# Designing an antibody Fv against a YlmC/YmxH family sporulation protein

The target, a YlmC/YmxH family sporulation protein from Bacilli: MVTLSELQTKEVIIISDGKRVGHISDLEIDPIRGRITALIVYLREKNGLFGKADELIIYWDQIVTIGIDVILVRDANGQRLLID

The starting Fv, numbered sequentially along each chain: VH: EVQLVQSGAEVKKPGASVKVSCKASGYTFTDYLMHWVRQAPGQGLEWIGGIGAFIGNPYYRRKFQGRVTMTADTSTSTVYMELSSLRSEDTAVYYCARFTFTSATYLFYLDYWGQGTLVTVSS VL: DVQVTQSPSSLSASVGDRVTITCRSSQSLEDEDGDNSLSWYLHKPGKAPQLLIYDVSNRASGVPDRFSGSGSGTDFTLTISSLQPEDFATYYCLQTYFEPYTFGQGTKVEIK

Predicted starting complex, target first:
């Protein structure tokens, strides 16, 4: 059993190059099935008139493992996430 | 004491499949990844891939994709590697090894190794 | 793929000699925090490989003080300060920063 607050303490790390992308900020949920479909990392604070933050969406099949202090993930479909 | 105990040697014909097991003990199985490395006669070490014991989502070196399948059984603390469509160049000693990482260092390395499983592919 | 090249490929040495093995990566292994994902292993025929050094310079549990590692970026060194009889083996470096993870080709240390 893991809580969202526990997930948020874990650092997300991309296995293919060791890049630290931050911590889980939000979840994507399928309300029909009651399932978590993705973990979401906001890459910078929301600000400005538009209120939109850059985000990384980590789908469940991208998760290699959820450890004590790390969430280890792969890039989606072989595509590398580019973070400016 | 951490131990990784692998299944015994196998002799196979070309085109067959082999499934090697690696039973872990002495640590919390679901906290670590398990990797597979092989060494062909007279050659160096070659990384094959790995699998997380908790989620069970494997990742493979591209040259092995399509021929390798890794699975984990948390109830027995055992990881399996199956290699299909065997060729003579697949003759090697296959090792399982525990893959370590922490948020403190974000460093990956193979700290404990199984004893190795010789797979011989010959006609 | 990141290439990792060891030098020398083999060497002959006597007990008590200082031995230096280098490992050069085709790309920097240094992350944003200055850490380098490079480890060293000892391998004897008929035995499992054994971790010697992780994170460039940290000795694994039970590894004698005569083993030390150094380096950063693309250039790394394993040093055995005074070679012992049990140190005759093949040594490998491994980079685990870029997929696929790649070993150096190995350095065989033989008795002179």
């Amino acid at each position: 059993m893991v809580t969202l607050s526990e997930l948020q303490t874990k650092e997300v790390i991309i296995i293919s190059d060791g890049k630290r992308v931050g911590h889980i900020s939000d979840l994507e949920i399928d309300p029909i099935r009651g399932r978590i479909t993705a973990l979401i990392v906001y890459l910078r604070e929301k600000n400005g008139l538009f209120g939109k933050a850059d985000e990384l969406i980590i789908y469940w099949d991208q998760i290699v493992t959820i450890g004590i202090d790390v969430i280890l993930v792969r890039d989606a479909n072989g595509q590398r996430l580019l973070i400016d | 004491e951490v131990q990784l105990v692998q299944s015994g040697a196998e002799v196979k014909k070309p085109g067959a499949s082999v499934k090697v097991s690696c039973k872990a003990s002495g640590y919390t199985f679901t906290d670590y990844l398990m990797h597979w490395v092989r060494q062909a006669p007279g050659q160096g070490l070659e990384w094959i891939g790995g699998i997380g014991a908790f989620i069970g989502n494997p990742y493979y070196r591209r040259k092995f994709q399509g021929r390798v399948t890794m699975t984990a059984d948390t109830s027995t603390s055992t990881v399996y590697m199956e290699l299909s469509s065997l060729r003579s160049e697949d003759t090697a000693v296959y090792y399982c090894a525990r893959f370590t990482f922490t948020s403190a260092t974000y460093l990956f390395y193979l700290d404990y190794w199984g004893q190795g499983t010789l797979v011989t592919v010959s006609s | 793929d990141v290439q990792v090249t060891q030098s020398p490929s083999s060497l002959s040495a006597s007990v008590g000699d200082r031995v230096t093995i280098t490992c050069r990566s085709s790309q920097s292994l240094e992350d944003e925090d200055g850490d380098n994902s490079l480890s060293w292993y000892l391998h004897k025929p008929g035995k499992a490989p054994q971790l010697l050094i992780y994170d460039v310079s940290n000795r694994a549990s039970g590894v004698p003080d005569r083993f030390s590692g150094s380096g950063s970026g693309t250039d790394f060194t394993l040093t055995i300060s005074s070679l012992q009889p049990e140190d005759f083996a093949t040594y490998y470096c491994l980079q685990t920063y870029f997929e696929p993870y790649t070993f150096g080709q190995g350095t065989k240390v033989e008795i002179k």

All structures and binding effects here are computed predictions, not measurements.

## Mutant 1

Q: The starting Fv has no reliable pose on the target, so light Y97 has no assignable contacts. What does light Y97R, in CDR-L3, do?

A: Computed binding goes up, and this mutant becomes the template, the best design so far and the base for further replacements. Light R97 hydrogen-bonds to the backbone of target D17, which may help settle the pose.

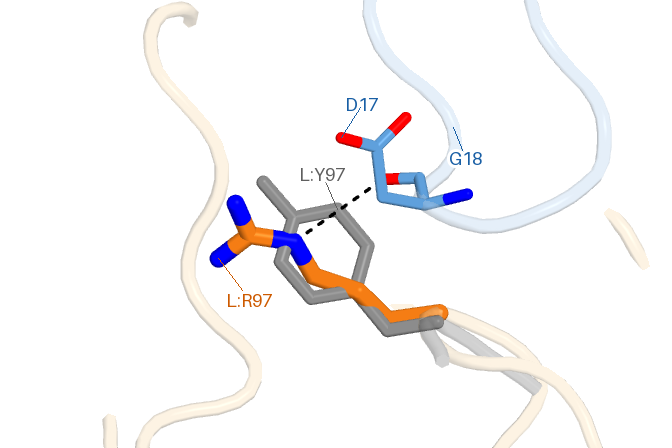
Light Y97R near target D17 and G18, with the old side chain gray, the new one orange and target residues blue. In every panel, a dashed line is a polar contact in that particular model; the description keeps to bonds found in a majority of the models.

## Mutant 2

Q: Heavy I55 (CDR-H2) rests against target I63 and T65, and light Y101 (CDR-L3) hydrogen-bonds to the backbone of target I15. What follows from heavy I55S with light Y101L?

A: Predicted affinity falls sharply, and the template stays. No dependable pose remains. Losing either the nonpolar contact or the hydrogen bond could be responsible.

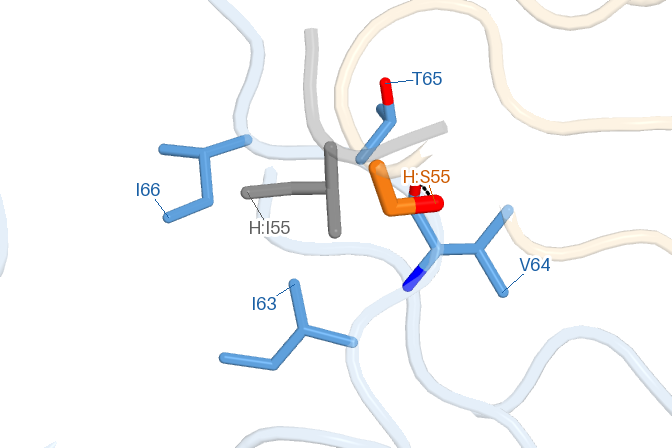
Heavy I55S beside target I63, V64, T65 and I66.

## Mutant 3

Q: Heavy L33 (CDR-H1) contacts target V64, T65 and L72, while light R97 and E99 bond to the target backbone at D17 and S16, respectively. How do heavy L33N, light R97Y and light E99D fare together?

A: The mutant is far inferior by the score and is dropped. It cannot be placed reliably. Restoring the starting tyrosine is a plausible cause, as is putting polar asparagine against nonpolar side chains.

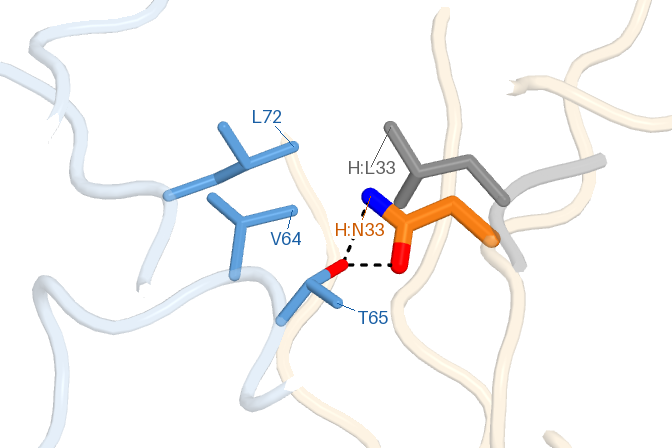
Heavy L33N with target V64, T65 and L72.

## Mutant 4

Q: Light Y101 bonds to the backbone of target I15. What does light Y101L do alone?

A: Computed binding goes down steeply, so the tyrosine stays. This replacement suffices to leave the pose uncertain, probably because leucine lacks the reach and hydroxyl for that bond. The separate effect of heavy I55S remains unknown.

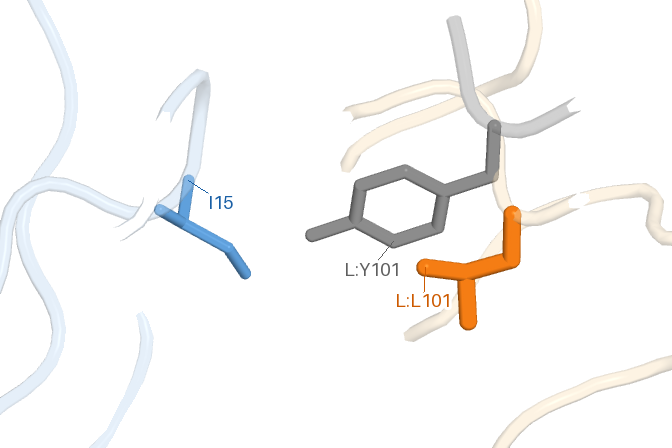
Light Y101L near target I15.

## Mutant 5

Q: In CDR-H3, heavy F101 lies against target T65, G67 and V70, while heavy A104 has no lasting contact. What happens with heavy F101V and A104R?

A: Predicted affinity rises, and both enter the template. The valine keeps target V70, and the arginine only grazes target R20. Heavy S103 gains a hydrogen bond to target D69, while heavy F108 leaves target I13. The smaller valine may let the loop reseat, but neither replacement is tested alone.

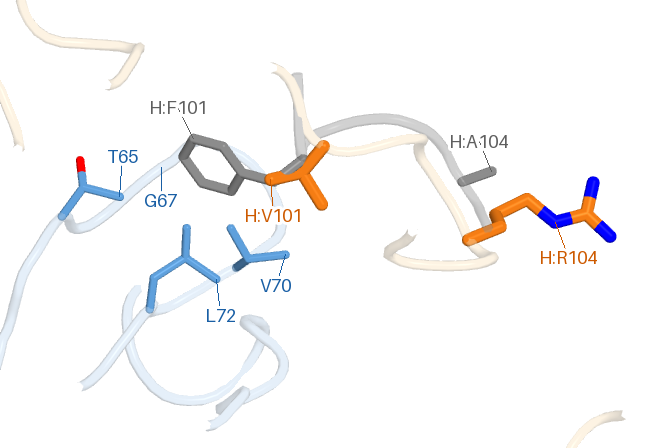
Heavy F101V and A104R with target T65, G67, V70 and L72.

## Mutant 6

Q: Heavy V101 touches target V70, and light F98 (CDR-L3) touches target D17. What comes of heavy V101A with light F98L?

A: Computed binding is about level, and the template is retained. The leucine still contacts target D17, the alanine brushes target V70 and L72, and heavy S103 loses its bond to target D69. Both positions seem to tolerate smaller nonpolar side chains.

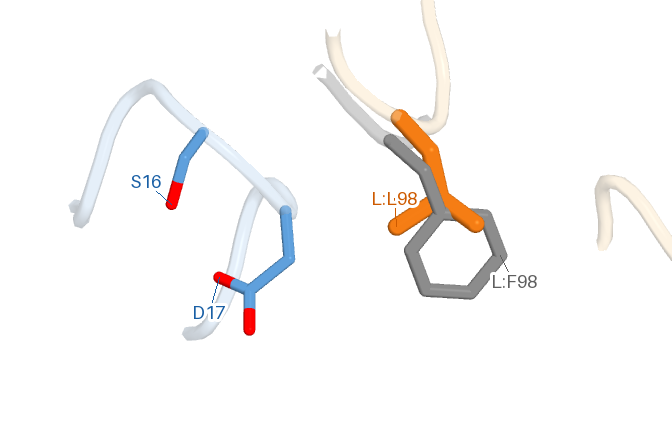
Light F98L beside target S16 and D17.

## Mutant 7

Q: Heavy V101 sits on target V70, and heavy F108 (CDR-H3) on target L72. How does the pair heavy V101M and F108I do?

A: It is predicted to bind more weakly and is set aside. The methionine reaches target V70 and L72, but the isoleucine makes no stable contact. Heavy Y106 loses target E11 and V70, and heavy S103 its bond to target D69, suggesting that the loop shifts.

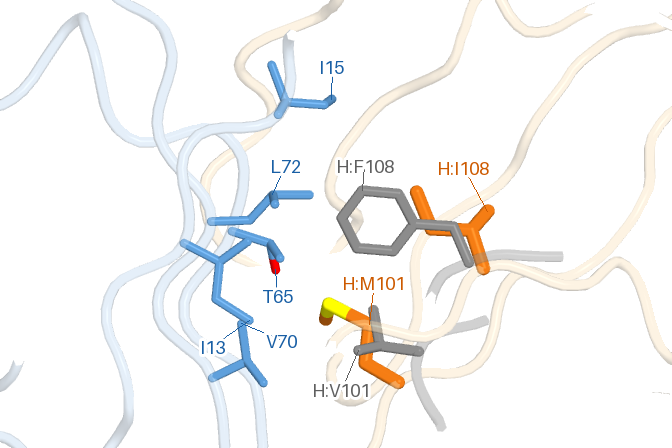
Heavy V101M and F108I with target I13, I15, V70 and L72.

## Mutant 8

Q: Heavy T30 (CDR-H1) has no regular contact, heavy Y106 (CDR-H3) covers target E11, I13, R20 and V70, and light R97 bonds to the backbone of target D17. What do heavy T30S, heavy Y106F and light R97L bring?

A: Predicted affinity falls, and none is kept. The serine stays unengaged, and the phenylalanine keeps the tyrosine's partners. The leucine bonds backbone to backbone with target G18 instead. The cost may lie in the lost arginine bond or the missing tyrosine hydroxyl.

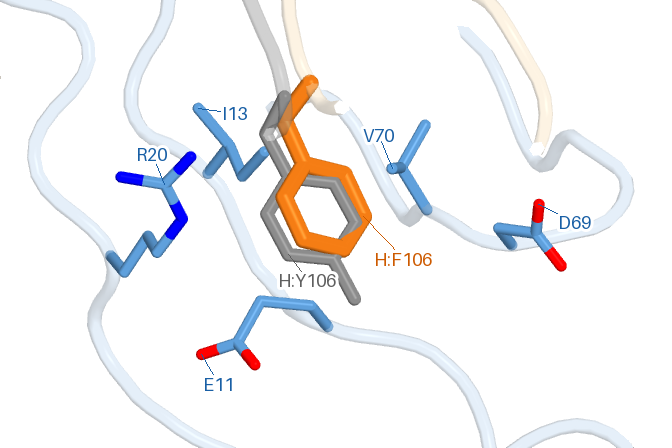
Heavy Y106F among target E11, I13, R20 and V70.

## Mutant 9

Q: In CDR-H2, heavy I55 now contacts target W60 and I66, and heavy N57 bonds to the backbone of target D61 and I63. Light N36 (CDR-L1) has no steady partner. What about heavy I55L, heavy N57K and light N36S?

A: This mutant is superior by the score and becomes the template. The leucine meets target I63, the lysine lies along target D61 and keeps that backbone bond, and the serine remains free. CDR-H2 may fit better, though the contacts do not clearly explain the gain.

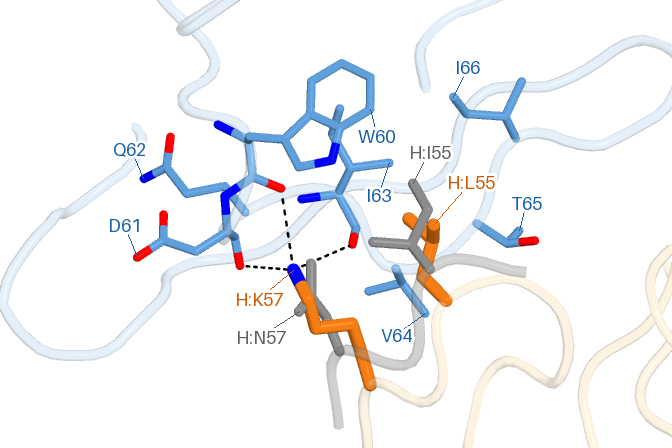
Heavy N57K and I55L along target W60 to I66.

## Mutant 10

Q: Heavy F99 (CDR-H3) touches target I15, heavy Y106 spans target E11, I13, R20 and V70, and light D31 (CDR-L1) forms a salt bridge with target R20. What results from heavy F99Y, heavy Y106M and light D31G?

A: Computed binding goes down, leaving the template unchanged. The new tyrosine and glycine hold no contacts, and the methionine meets only target G18. Heavy F108 loses target I15 and L72, although heavy S103 gains a backbone bond to target D69. Reduced packing and the lost charge pair probably both contribute.

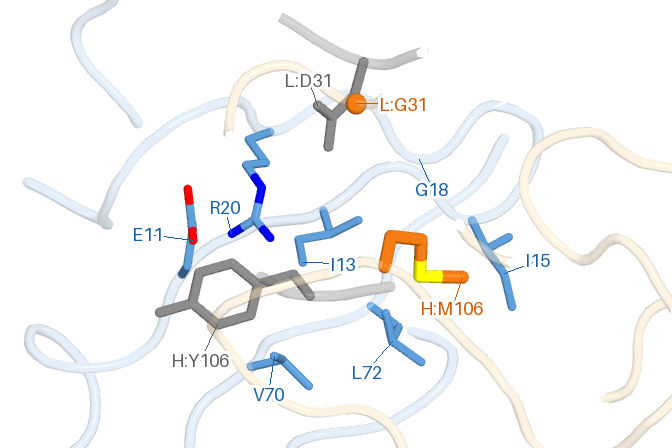
Heavy Y106M and light D31G with target E11, I13, G18, R20 and V70.

## Mutant 11

Q: Heavy L33 contacts target V64, T65 and L72, heavy F54 (CDR-H2) leans on target I66, and light D35 (CDR-L1) lacks a consistent partner. How do heavy L33V, heavy F54D and light D35Y fare?

A: The mutant is predicted to bind more tightly, and all three join the template. The valine keeps only target T65, and the tyrosine is unengaged. The aspartate rests against target T65, hydrogen-bonding to it and to the backbone of target I66. These polar bonds are a likely, though not isolated, source of the gain.

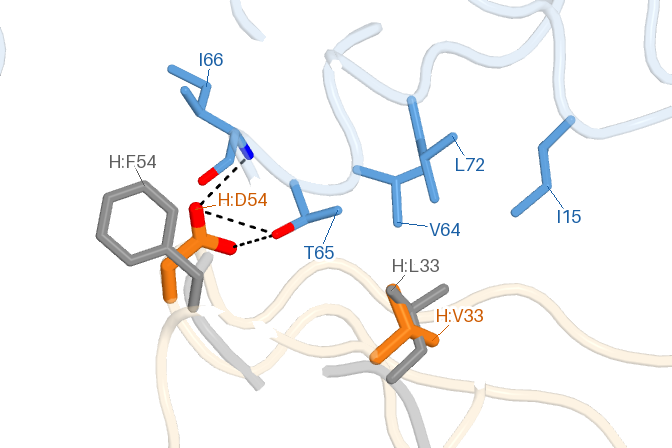
Heavy L33V and F54D with target V64, T65, I66 and L72.

## Mutant 12

Q: Heavy D54 bonds to target T65 and I66, and heavy Y106 covers target E11, I13, R20 and V70. What do heavy D54F and Y106H do?

A: Predicted affinity falls, so neither is adopted. The phenylalanine touches target I66 without hydrogen bonds, and the histidine disengages. Heavy R104 gains target E11 and R20, but heavy Y59, F99 and S103 lose target R74, I15 and D69, respectively. Light D33 also nears target E11, so repulsion between acids may add to the cost of the lost contacts.

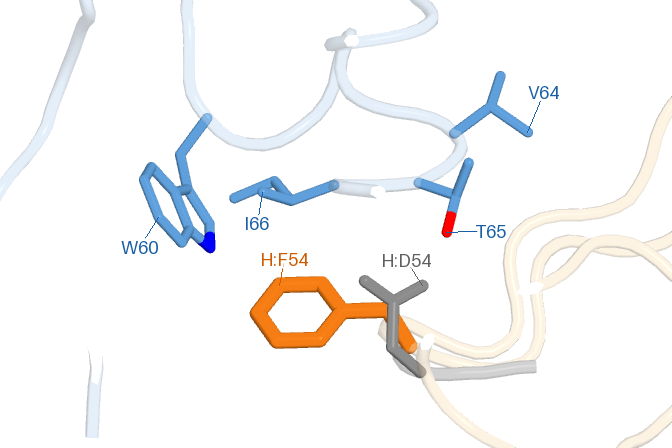
Heavy D54F near target W60, V64, T65 and I66.

## Mutant 13

Q: Heavy Y32 (CDR-H1) grazes target I68, and heavy G52 (CDR-H2) skims target V64 and T65. Light E99 lies against target S16, bonds to it backbone to backbone, and forms a salt bridge with target R74. What follows from heavy Y32E, heavy G52A and light E99S?

A: Computed binding goes down greatly, and the template stands. No trustworthy pose emerges. The lost salt bridge or crowding where the glycine sat might explain this, but the three effects cannot be separated.

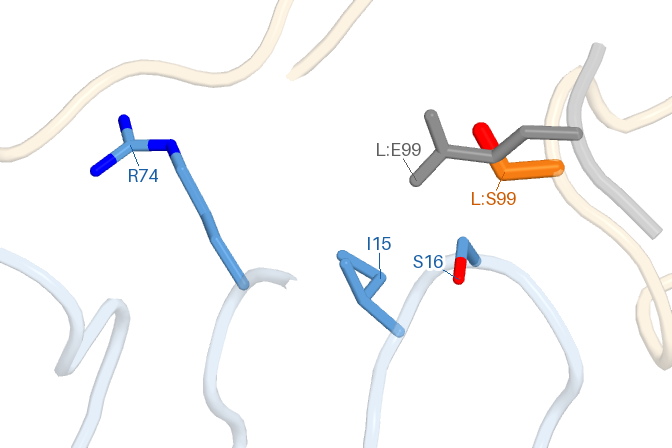
Light E99S with target I15, S16 and R74.

## Mutant 14

Q: Heavy Y59 (CDR-H2) presses against target I15, V64 and R74. What does heavy Y59L do?

A: The mutant is inferior by the score and is not kept. The leucine has the same partners. Heavy K57 gains target V64, light R97 gains a backbone bond with target G18, and heavy F108 loses target I15. These contacts give no clear explanation, though a ring may fill the site better.

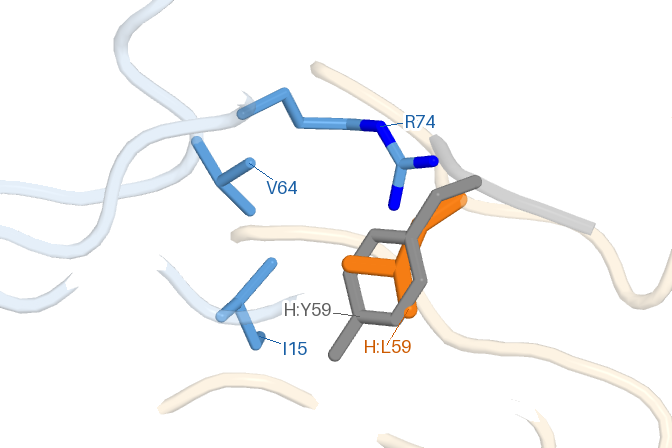
Heavy Y59L against target I15, V64 and R74.

## Mutant 15

Q: Heavy F108 now nestles against target I13, I15 and L72. What happens with heavy F108Y?

A: Predicted affinity falls, and the phenylalanine stays. The tyrosine only brushes target I13 and G18. Heavy F99, T105 and Y106 lose target I15, R20 and V70, respectively, while heavy K57 gains target V64 and heavy S103 a backbone bond to target D69. The added hydroxyl probably fits poorly in this nonpolar patch.

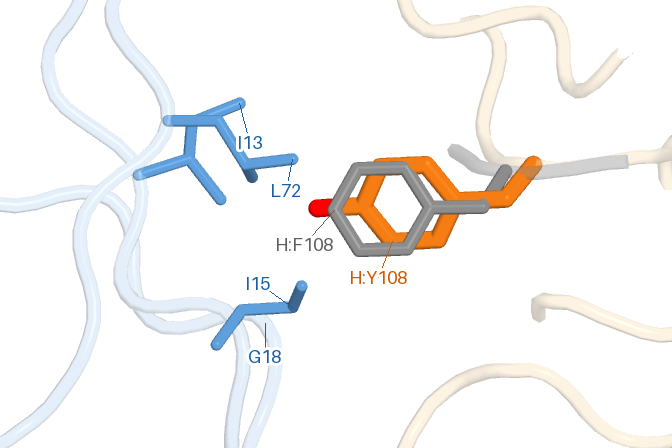
Heavy F108Y with target I13, I15, G18 and L72.

## What this target wants

The best design is mutant 11, which combines the replacements of mutants 1, 5, 9 and 11. It has a confidently modelled interface and is predicted to bind far more tightly than the start.

Its sequence: VH: EVQLVQSGAEVKKPGASVKVSCKASGYTFTDYVMHWVRQAPGQGLEWIGGIGADLGKPYYRRKFQGRVTMTADTSTSTVYMELSSLRSEDTAVYYCARFTVTSRTYLFYLDYWGQGTLVTVSS VL: DVQVTQSPSSLSASVGDRVTITCRSSQSLEDEDGYSSLSWYLHKPGKAPQLLIYDVSNRASGVPDRFSGSGSGTDFTLTISSLQPEDFATYYCLQTRFEPYTFGQGTKVEIK

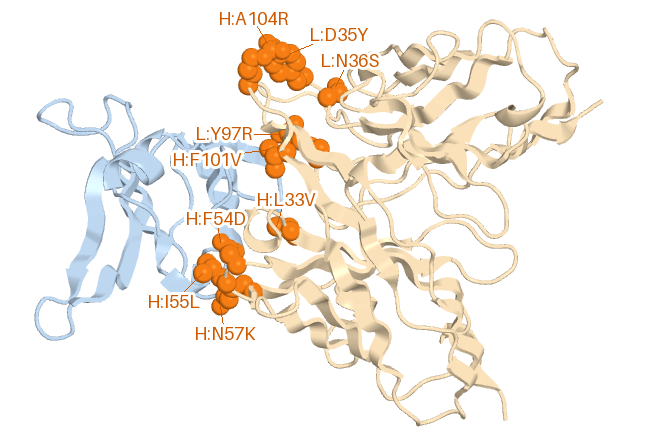
The final complex, with the target pale blue, the binder pale orange and side chains that differ from the start as orange spheres.

The predictions favor aromatic rings at heavy Y59, F99, Y106 and F108 over the nonpolar target residues I13, I15, V64, V70 and L72. Beside them, a small side chain suffices at heavy 101, heavy V33 meets target T65, and heavy L55 covers target I63.

Around this core, they favor polar partners for the target backbone: light Y101, E99 and R97 for target I15, S16 and D17, and heavy K57 and D54 for target D61 and I66. Acids match the target's arginines, with light D31 and D33 at target R20 and light E99 at target R74.

The clearest things to avoid, each tested alone, are light Y101L, heavy Y59L and heavy F108Y. With less certainty, because the replacements come in groups, the predictions also disfavor removing those acids where tried, or giving up heavy D54, heavy Y106 or light R97.